Mutating a nanobody against an ImmA/IrrE family metallo-endopeptidase

The target was an ImmA/IrrE family metallo-endopeptidase from an Actinomycetota bacterium: MTHISELIAEARHGARHFARCSTEQALVYSCERVASRHVPLRELTKRDVESIVEDICMVEDIDIPFIQFGGRTGRCTAWADRTTHTIGFMRRNPTLDDVIHEISHLVSRGDGHDDLFRSTLVRLGRRHAGVEWASLMHHLFVGVGLDQSDW

The starting binder, numbered sequentially rather than by an antibody scheme, was this nanobody: QVQLQESGGGLVQAGSSLRLACAATGSDVKILSAGWYRQAPGKQRGMVAIILLSDRTFYADSVKGRFTISRDNAKNTVYLQMNSLKPEDTATYYCHADISGTTTTTGSSRWYWGQGTQVTVSS

The predicted pose of the binder on its target:
């Protein structure tokens, strides 16, 4: 049985793993890791990634990005580059949450992990990954203090 | 349009019970997931309990075994049953919920906060 305090503590502790990130960025990454541990999302084939990205782009009315698989980008497991309209993944079988995270940068039109990015991530997660994962993500963001300013 | 309305708070003695309710009002809306949060004066808002769409529940350590979150989908209502209340439970309690059937603007969350209900536990 898992206590919410333990999930929040796990997210805060895990954020220390991202010492070169801003506090906001580190907390977002850590919340994602916690949520995906407790509501696992499937690994996707290359064709699944392409199909899901196309579906998201159609609904959000943005151009389909170039999708890069494999290769090296420092220590990132995934990335988005708004100037080249590209998302990329170190793994050839990224998880659905990784895909939604990177496309959320293009949909929100920002490179950061601010309120707009987080609300986009939860909204896209709800539609394309499921209410369960998206709800947990949102509660974790609130629990670590990221979305309390909207009172 | 859509509102979350908390009720059931009050002033009670330690050891008492209260049942909070959070009702979603509005046409054709449903609560998908919800949580109860609480805030004491001068403190950050803290998570008390959440219930996910699958009815999985998570509780803060301080309330586990004493509080129970539940919902009644027919009434579009989420409850917090609070037993064995302690003075440390004194706070404003807020419902926070994901509501289906609402239209969000670009970038807006579908998540709503209630206005809060006060729970005061005297020793």

All structures and binding effects described here were computed rather than measured.

The first mutant changed the binder's phenylalanine 58 to asparagine, in CDR2, where the ring had rested against the target's Thr2, Ile4 and Leu7. Modeling suggested that this greatly loosened binding relative to the starting design. No reliable pose emerged, probably because a small polar amide could not cover that largely nonpolar patch.

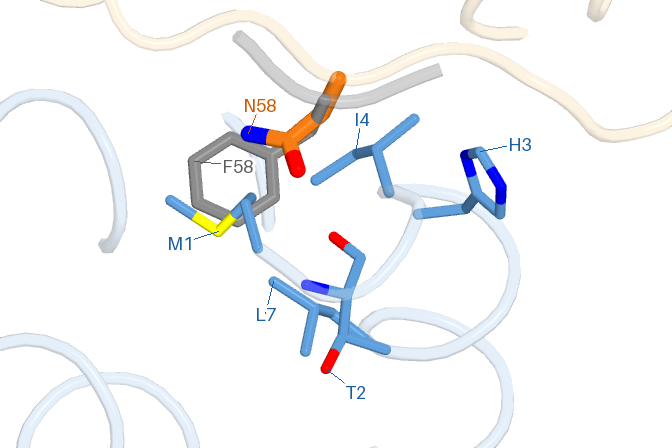
Phenylalanine 58 to asparagine, with the old side chain gray, the new one orange, and target residues including Thr2, Ile4 and Leu7 blue. Only one of the repeated predictions is pictured each time, with dashes for its possible hydrogen bonds; the text follows the consensus of the predictions, so the two can differ.

Next came glycine 107 to tryptophan, at a CDR3 position that had only grazed the target's Ser119. Introducing it was predicted to raise binding, and this mutant became the running best. The indole lay against target Arg127, and binder Asp61 gained contact with target Ser5, although Arg45 and Tyr94 left the target's Trp151 and Leu52 left its Ser135. Aromatic rings pair well with arginine, which may explain the gain.

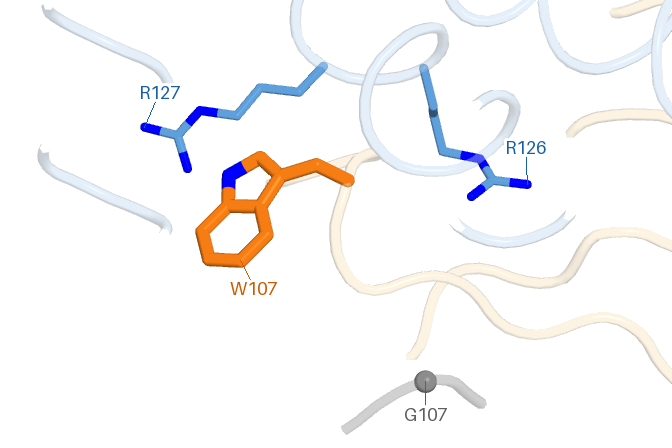
Glycine 107 to tryptophan beside target Arg126 and Arg127, with the old binder laid onto the new pose.

The third mutant combined threonine 57 to tyrosine, phenylalanine 58 to valine and histidine 96 to tyrosine. Thr57 had brushed the target's Thr2, Phe58 had covered its N-terminal patch, and His96 in CDR3 had hydrogen-bonded to its His138. With these mutations, predicted binding went down sharply. The binder could not be placed reliably; valine may have been too small or tyrosine too bulky, but the effects were inseparable.

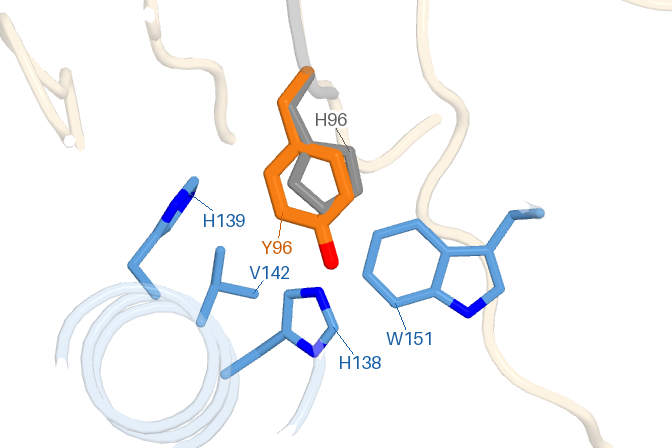
Histidine 96 to tyrosine, laid onto the earlier pose near target His138, His139 and Val142.

Leucine 32 to methionine, in CDR1, accompanied arginine 56 to tryptophan and tyrosine 59 to alanine, in CDR2. Leu32 had touched target Val131, Arg56 had hydrogen-bonded to the backbone of target His38, and Tyr59 had touched target Met1 while pairing backbones with Ile4. Against the running best, the computed outcome was a large loss. Met32 kept its contact, but Trp56 and Ala59 merely skimmed the target. The hydrogen bonds at both positions vanished, as did one from binder Leu53 to target Glu132, suggesting that CDR2 had come unseated.

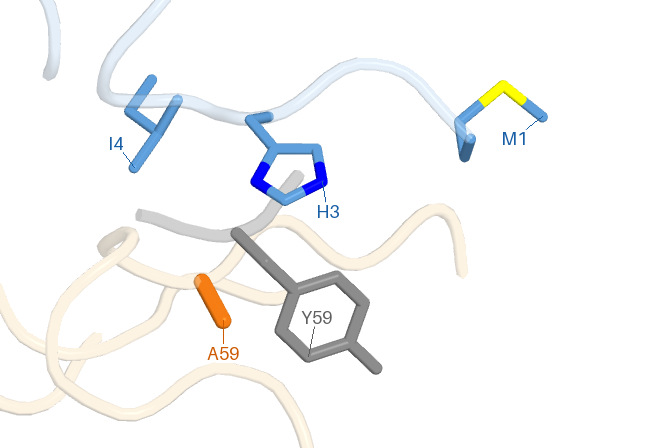
Tyrosine 59 to alanine, with target Met1, His3 and Ile4.

Another mutant carried isoleucine 50 to tyrosine, arginine 56 to histidine and tryptophan 111 to glutamine. Ile50 in CDR2 had touched the target's Ile4 and His139, Arg56 had bonded to its His38, and Trp111 in CDR3 had covered its helical residues Ser135, His138 and His139. The combination severely hindered predicted binding and left no dependable pose. Lost aromatic packing was one plausible cause among several.

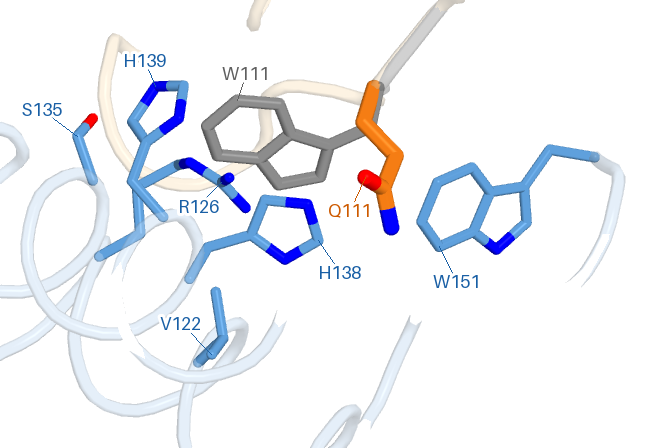
Tryptophan 111 to glutamine, laid onto the earlier pose near target Ser135, His138 and His139.

Phenylalanine 58 to asparagine was then combined with aspartate 98 to isoleucine and tryptophan 111 to lysine. The rings had covered the target's N-terminal patch and His139 helix, while Asp98 in CDR3 had formed a salt bridge with its Arg126. Modeling indicated far looser binding than for the running best, with no trustworthy arrangement of the chains. Losing both rings could account for this, so little was learned about Asp98.

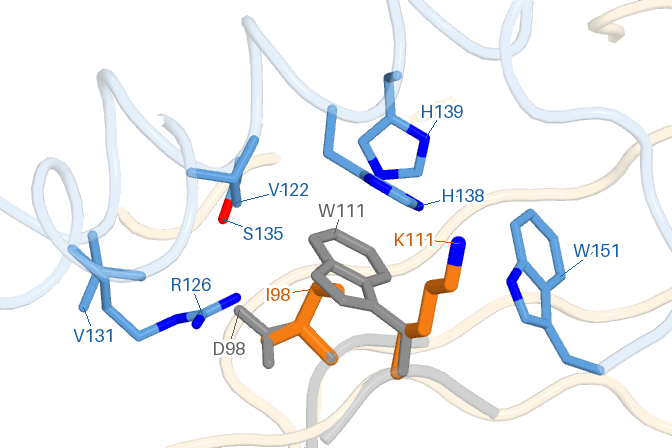
Tryptophan 111 to lysine and aspartate 98 to isoleucine, laid onto the earlier pose near target Arg126, His138 and His139.

The seventh mutant paired phenylalanine 58 to glutamine with threonine 106 to alanine. Phe58 had leaned on target Thr2, Ile4 and Leu7, whereas Thr106 in CDR3 had scarcely reached target Arg126 and Val131. Introducing the pair was predicted to lower binding greatly. The binder took a different pose, with Gln58 lacking a steady partner and Ala106 grazing target Tyr29 and Ala78. The shift was consistent with Phe58 anchoring the original orientation.

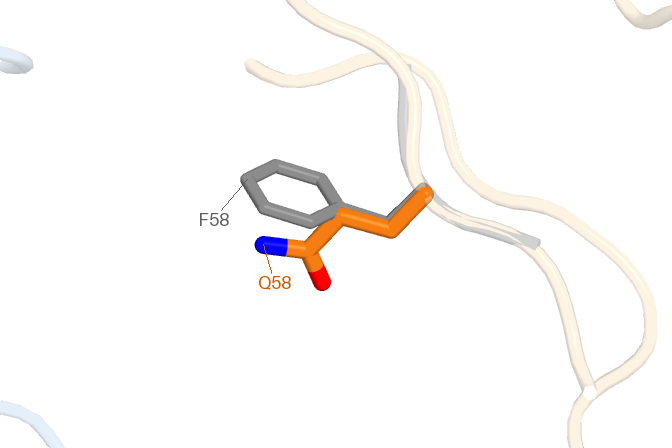
Phenylalanine 58 to glutamine, with the old binder laid onto the new pose and no target residue near enough to draw.

Within CDR3, threonine 105 to serine joined tryptophan 107 to glycine and tryptophan 111 to lysine. Thr105 had lacked a steady partner, Trp107 had rested on target Arg127, and Trp111 on the target's His139 helix. When these were made, computed binding fell steeply, and the pose became uncertain. Glycine 107 had supported an interface in the starting design, which cast suspicion on Lys111 without isolating it.

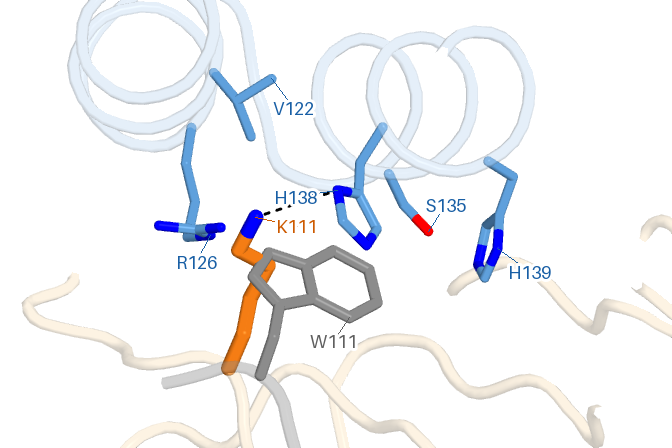
Tryptophan 111 to lysine, with target Arg126, Ser135, His138 and His139.

Tryptophan 111 to histidine was tested alone, replacing the indole that had spanned target Ser135, His138 and His139. Compared with the running best, the predicted result was a large loss. No convincing complex formed in the model. Since even a smaller aromatic ring did not substitute, this helix face appeared to need the breadth and nonpolar surface of tryptophan.

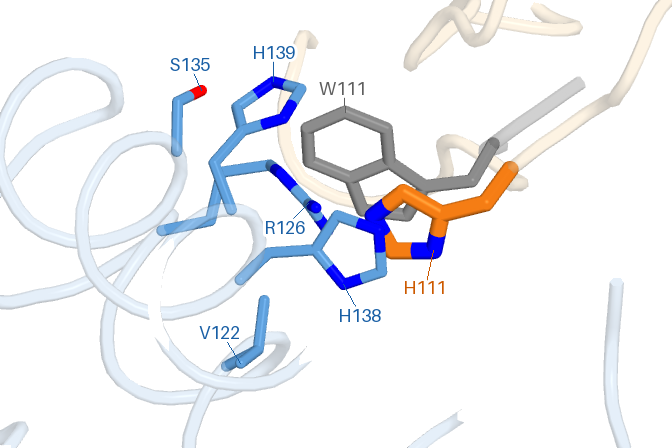
Tryptophan 111 to histidine, with target Ser135, His138 and His139.

The tenth mutant brought together leucine 53 to lysine, arginine 56 to tyrosine and serine 109 to aspartate. Leu53 in CDR2 had touched target Val131 and bonded through its backbone to Glu132; Arg56 and CDR3's Ser109 had hydrogen-bonded to target His38 and Arg126, respectively. For this binder, the set strongly hindered modeled binding. New contacts could not be assigned, though a charge beside Val131 or removal of arginine's long hydrogen-bond donor might have contributed.

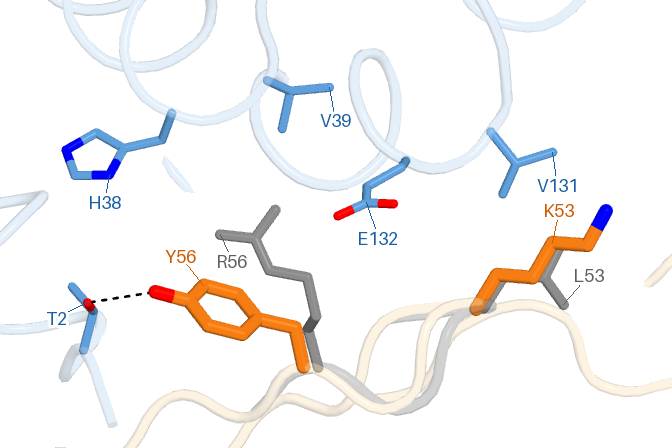
Arginine 56 to tyrosine and leucine 53 to lysine, with target His38, Val131 and Glu132.

Phenylalanine 58 to asparagine and tryptophan 111 to lysine were next made as a pair, replacing the rings beside target Leu7 and His138. The calculation suggested much looser binding than for the running best. It yielded no credible pose, in keeping with the single mutations at these positions and with a likely need for broad packing at both.

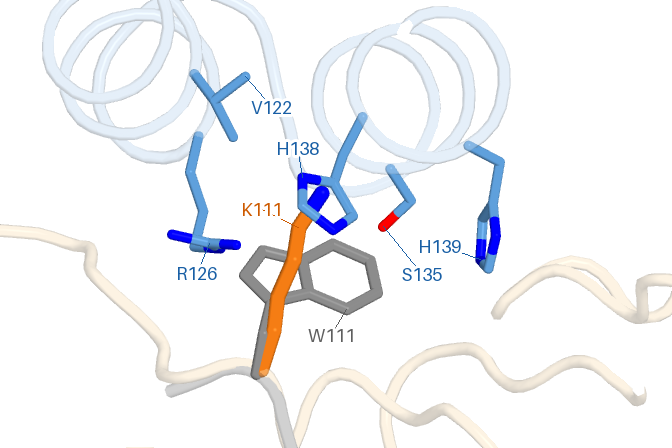
Tryptophan 111 to lysine, laid onto the earlier pose near target Ser135, His138 and His139.

Leucine 53 to proline came with aspartate 55 to phenylalanine and serine 100 to alanine. Leu53 had engaged target Val131 and Glu132, while Asp55 in CDR2 and Ser100 in CDR3 had made no lasting contact. Introducing them raised predicted binding, and all three joined Trp107 in the running best. Pro53 gave up the backbone hydrogen bond but nestled against target Val131, Glu132 and Ser135; Phe55 and Ala100 found no steady partners. Binder Leu52 gained packing against target Ser135 and Leu136, Ser33 moved its hydrogen bond from target Ser135 to His139, and Leu32 left target Val131. Proline may have shaped CDR2 to fit the helix, although no mutation could be credited alone.

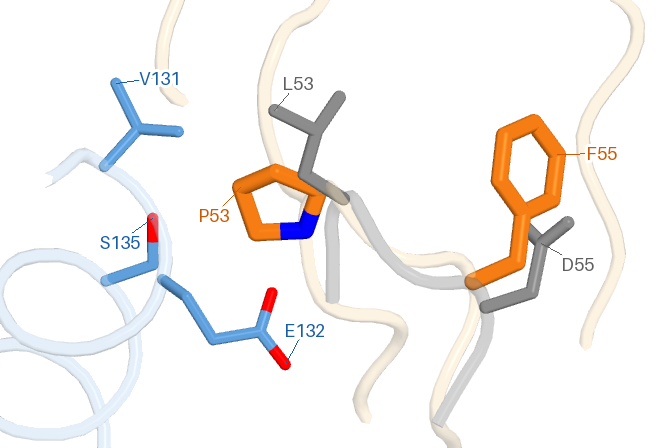
Leucine 53 to proline and aspartate 55 to phenylalanine, with target Val131, Glu132 and Ser135.

The following mutant contained alanine 34 to histidine, isoleucine 50 to tyrosine and serine 109 to glutamine. Ala34 in CDR1 had just reached target His139, Ile50 had pressed against that residue and Ile4, and Ser109 had bonded to target Arg126. With these in place, expected binding dropped far below that of the running best. The pose was unresolved, perhaps because the larger rings crowded His139.

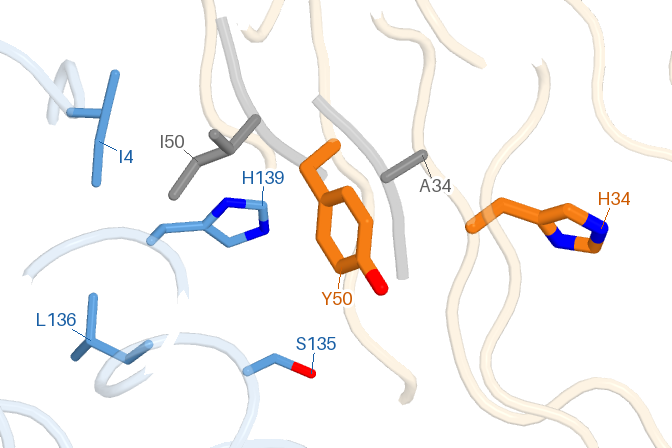
Isoleucine 50 to tyrosine and alanine 34 to histidine, with target Ile4, Leu136 and His139.

Leucine 52 to valine, arginine 56 to leucine and arginine 110 to lysine were tried together. Leu52 had lain against the target's Glu132, Ser135 and Leu136, while Arg56 and CDR3's Arg110 had hydrogen-bonded to its backbone at His38 and Trp151. Relative to the running best, the computed outcome was a heavy loss, without a well-defined complex. Each replacement shortened a side chain, so lost reach was a possible cause.

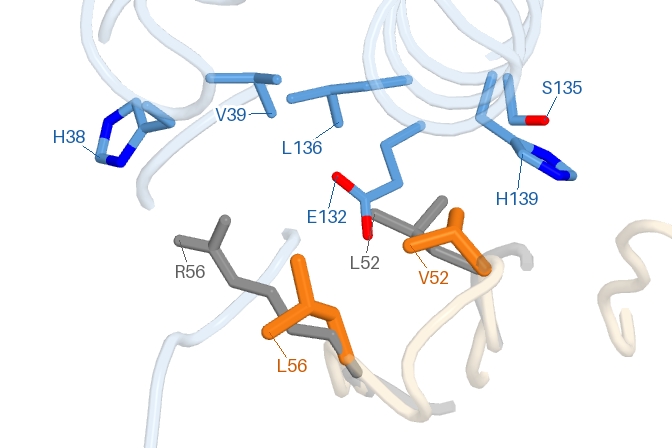
Leucine 52 to valine and arginine 56 to leucine, with target His38, Glu132, Ser135 and Leu136.

Aspartate 98 to serine was paired with threonine 106 to proline. Asp98 had held the salt bridge to target Arg126, which Thr106 had lightly touched. The pair was predicted to help binding, and both were carried into the running best. Ser98 had no steady partner, Pro106 only brushed target Arg126 and Val131, and binder Asp61 lost its hold on target His3. These contacts did not explain the gain, though proline may have stiffened CDR3.

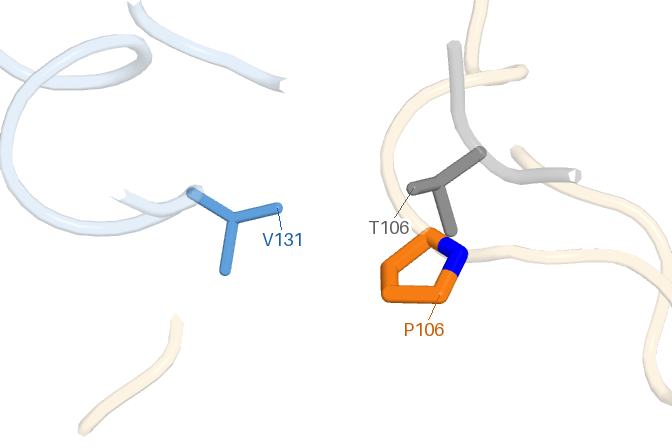
Threonine 106 to proline, with target Val131.

Serine 54 to lysine, in CDR2, and histidine 96 to tyrosine replaced the hydrogen-bond partners of target Glu132 and His138, respectively. Modeling suggested that they loosened binding greatly versus the running best. No secure pose was found. Both sites may have suited compact polar groups, but neither mutation was tested alone.

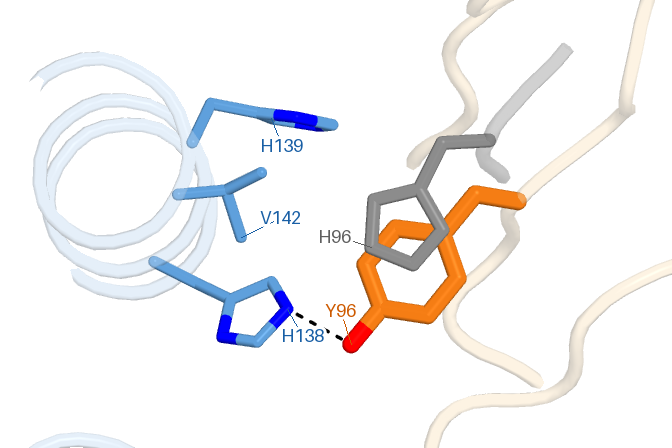
Histidine 96 to tyrosine, with target His138, His139 and Val142.

Serine 33 to tyrosine was combined with phenylalanine 58 to asparagine. Ser33 in CDR1 had hydrogen-bonded to target His139, and Phe58 by now lay against target Leu7 and His38. Introducing both lowered predicted binding drastically and left the binder's placement in doubt. Asn58 had already been damaging alone, so any added cost of tyrosine remained unknown.

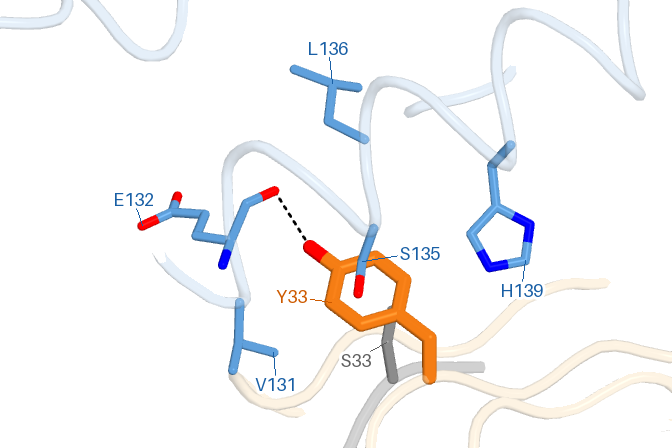
Serine 33 to tyrosine, with target Ser135, Leu136 and His139.

Serine 33 to glycine came with arginine 56 to glycine and serine 109 to arginine. Ser33 and Arg56 had bonded to target His139 and His38, and Ser109 had been in glancing contact with target Arg126. Once these were made, modeled binding went down steeply, with no interpretable pose. Lost hydrogen bonds, floppier loops and repulsion from Arg126 were all possible reasons.

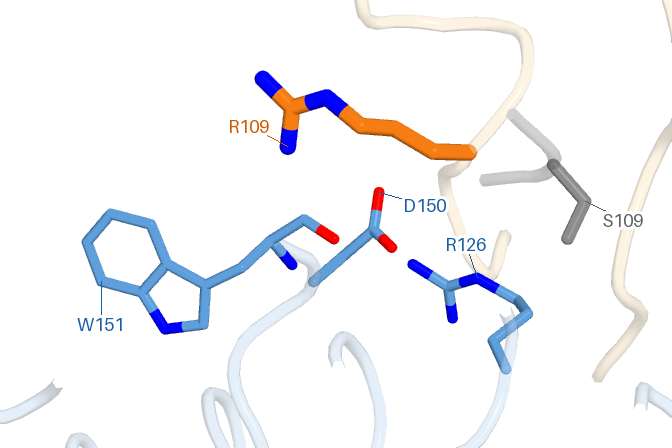
Serine 109 to arginine, laid onto the earlier pose near target Arg126, Asp150 and Trp151.

The best design overall carried Pro53, Phe55, Ser98, Ala100, Pro106 and Trp107. Its interface was modeled with confidence, and it was predicted to bind far better than the starting nanobody.

Its sequence was: QVQLQESGGGLVQAGSSLRLACAATGSDVKILSAGWYRQAPGKQRGMVAIILPSFRTFYADSVKGRFTISRDNAKNTVYLQMNSLKPEDTATYYCHASIAGTTTTPWSSRWYWGQGTQVTVSS

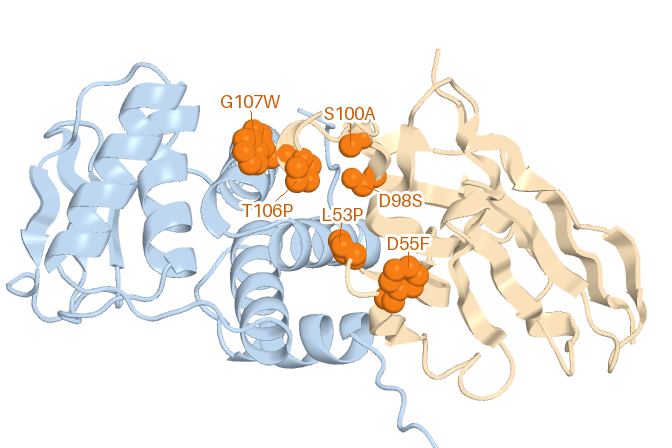
The whole final complex, with the target pale blue, the binder pale orange, and side chains that differ from the start as orange spheres.

The predictions favored a binder that covered the target's helix from Val131 to Val142 while holding its N-terminal region. The clearest needs were a broad indole at binder position 111, over target Ser135, His138 and His139, and a nonpolar ring at 58, beside target Leu7. Tryptophan at 107, against target Arg126 and Arg127, was the only gain traced to a single mutation.

Around these anchors, the favored design set nonpolar Ile50, Leu52, Pro53 and Trp113 against the helix. Binder Ser33 and Tyr37 hydrogen-bonded to target His139, Ser54 to target Glu132, His96 to target His138 and Arg56 to the target's His38 backbone, while Arg110 formed a salt bridge with target Asp150. Support for these positions was weaker, resting on modeled contacts and combined mutations.

The predictions disfavored smaller or more polar side chains at 58 and 111, along with every combination that replaced Arg56 or enlarged residues 33, 34, 50, 54 or 96. They accommodated prolines at 53 and 106, and even the loss of the salt bridge at 98, in designs that kept the aromatic anchors.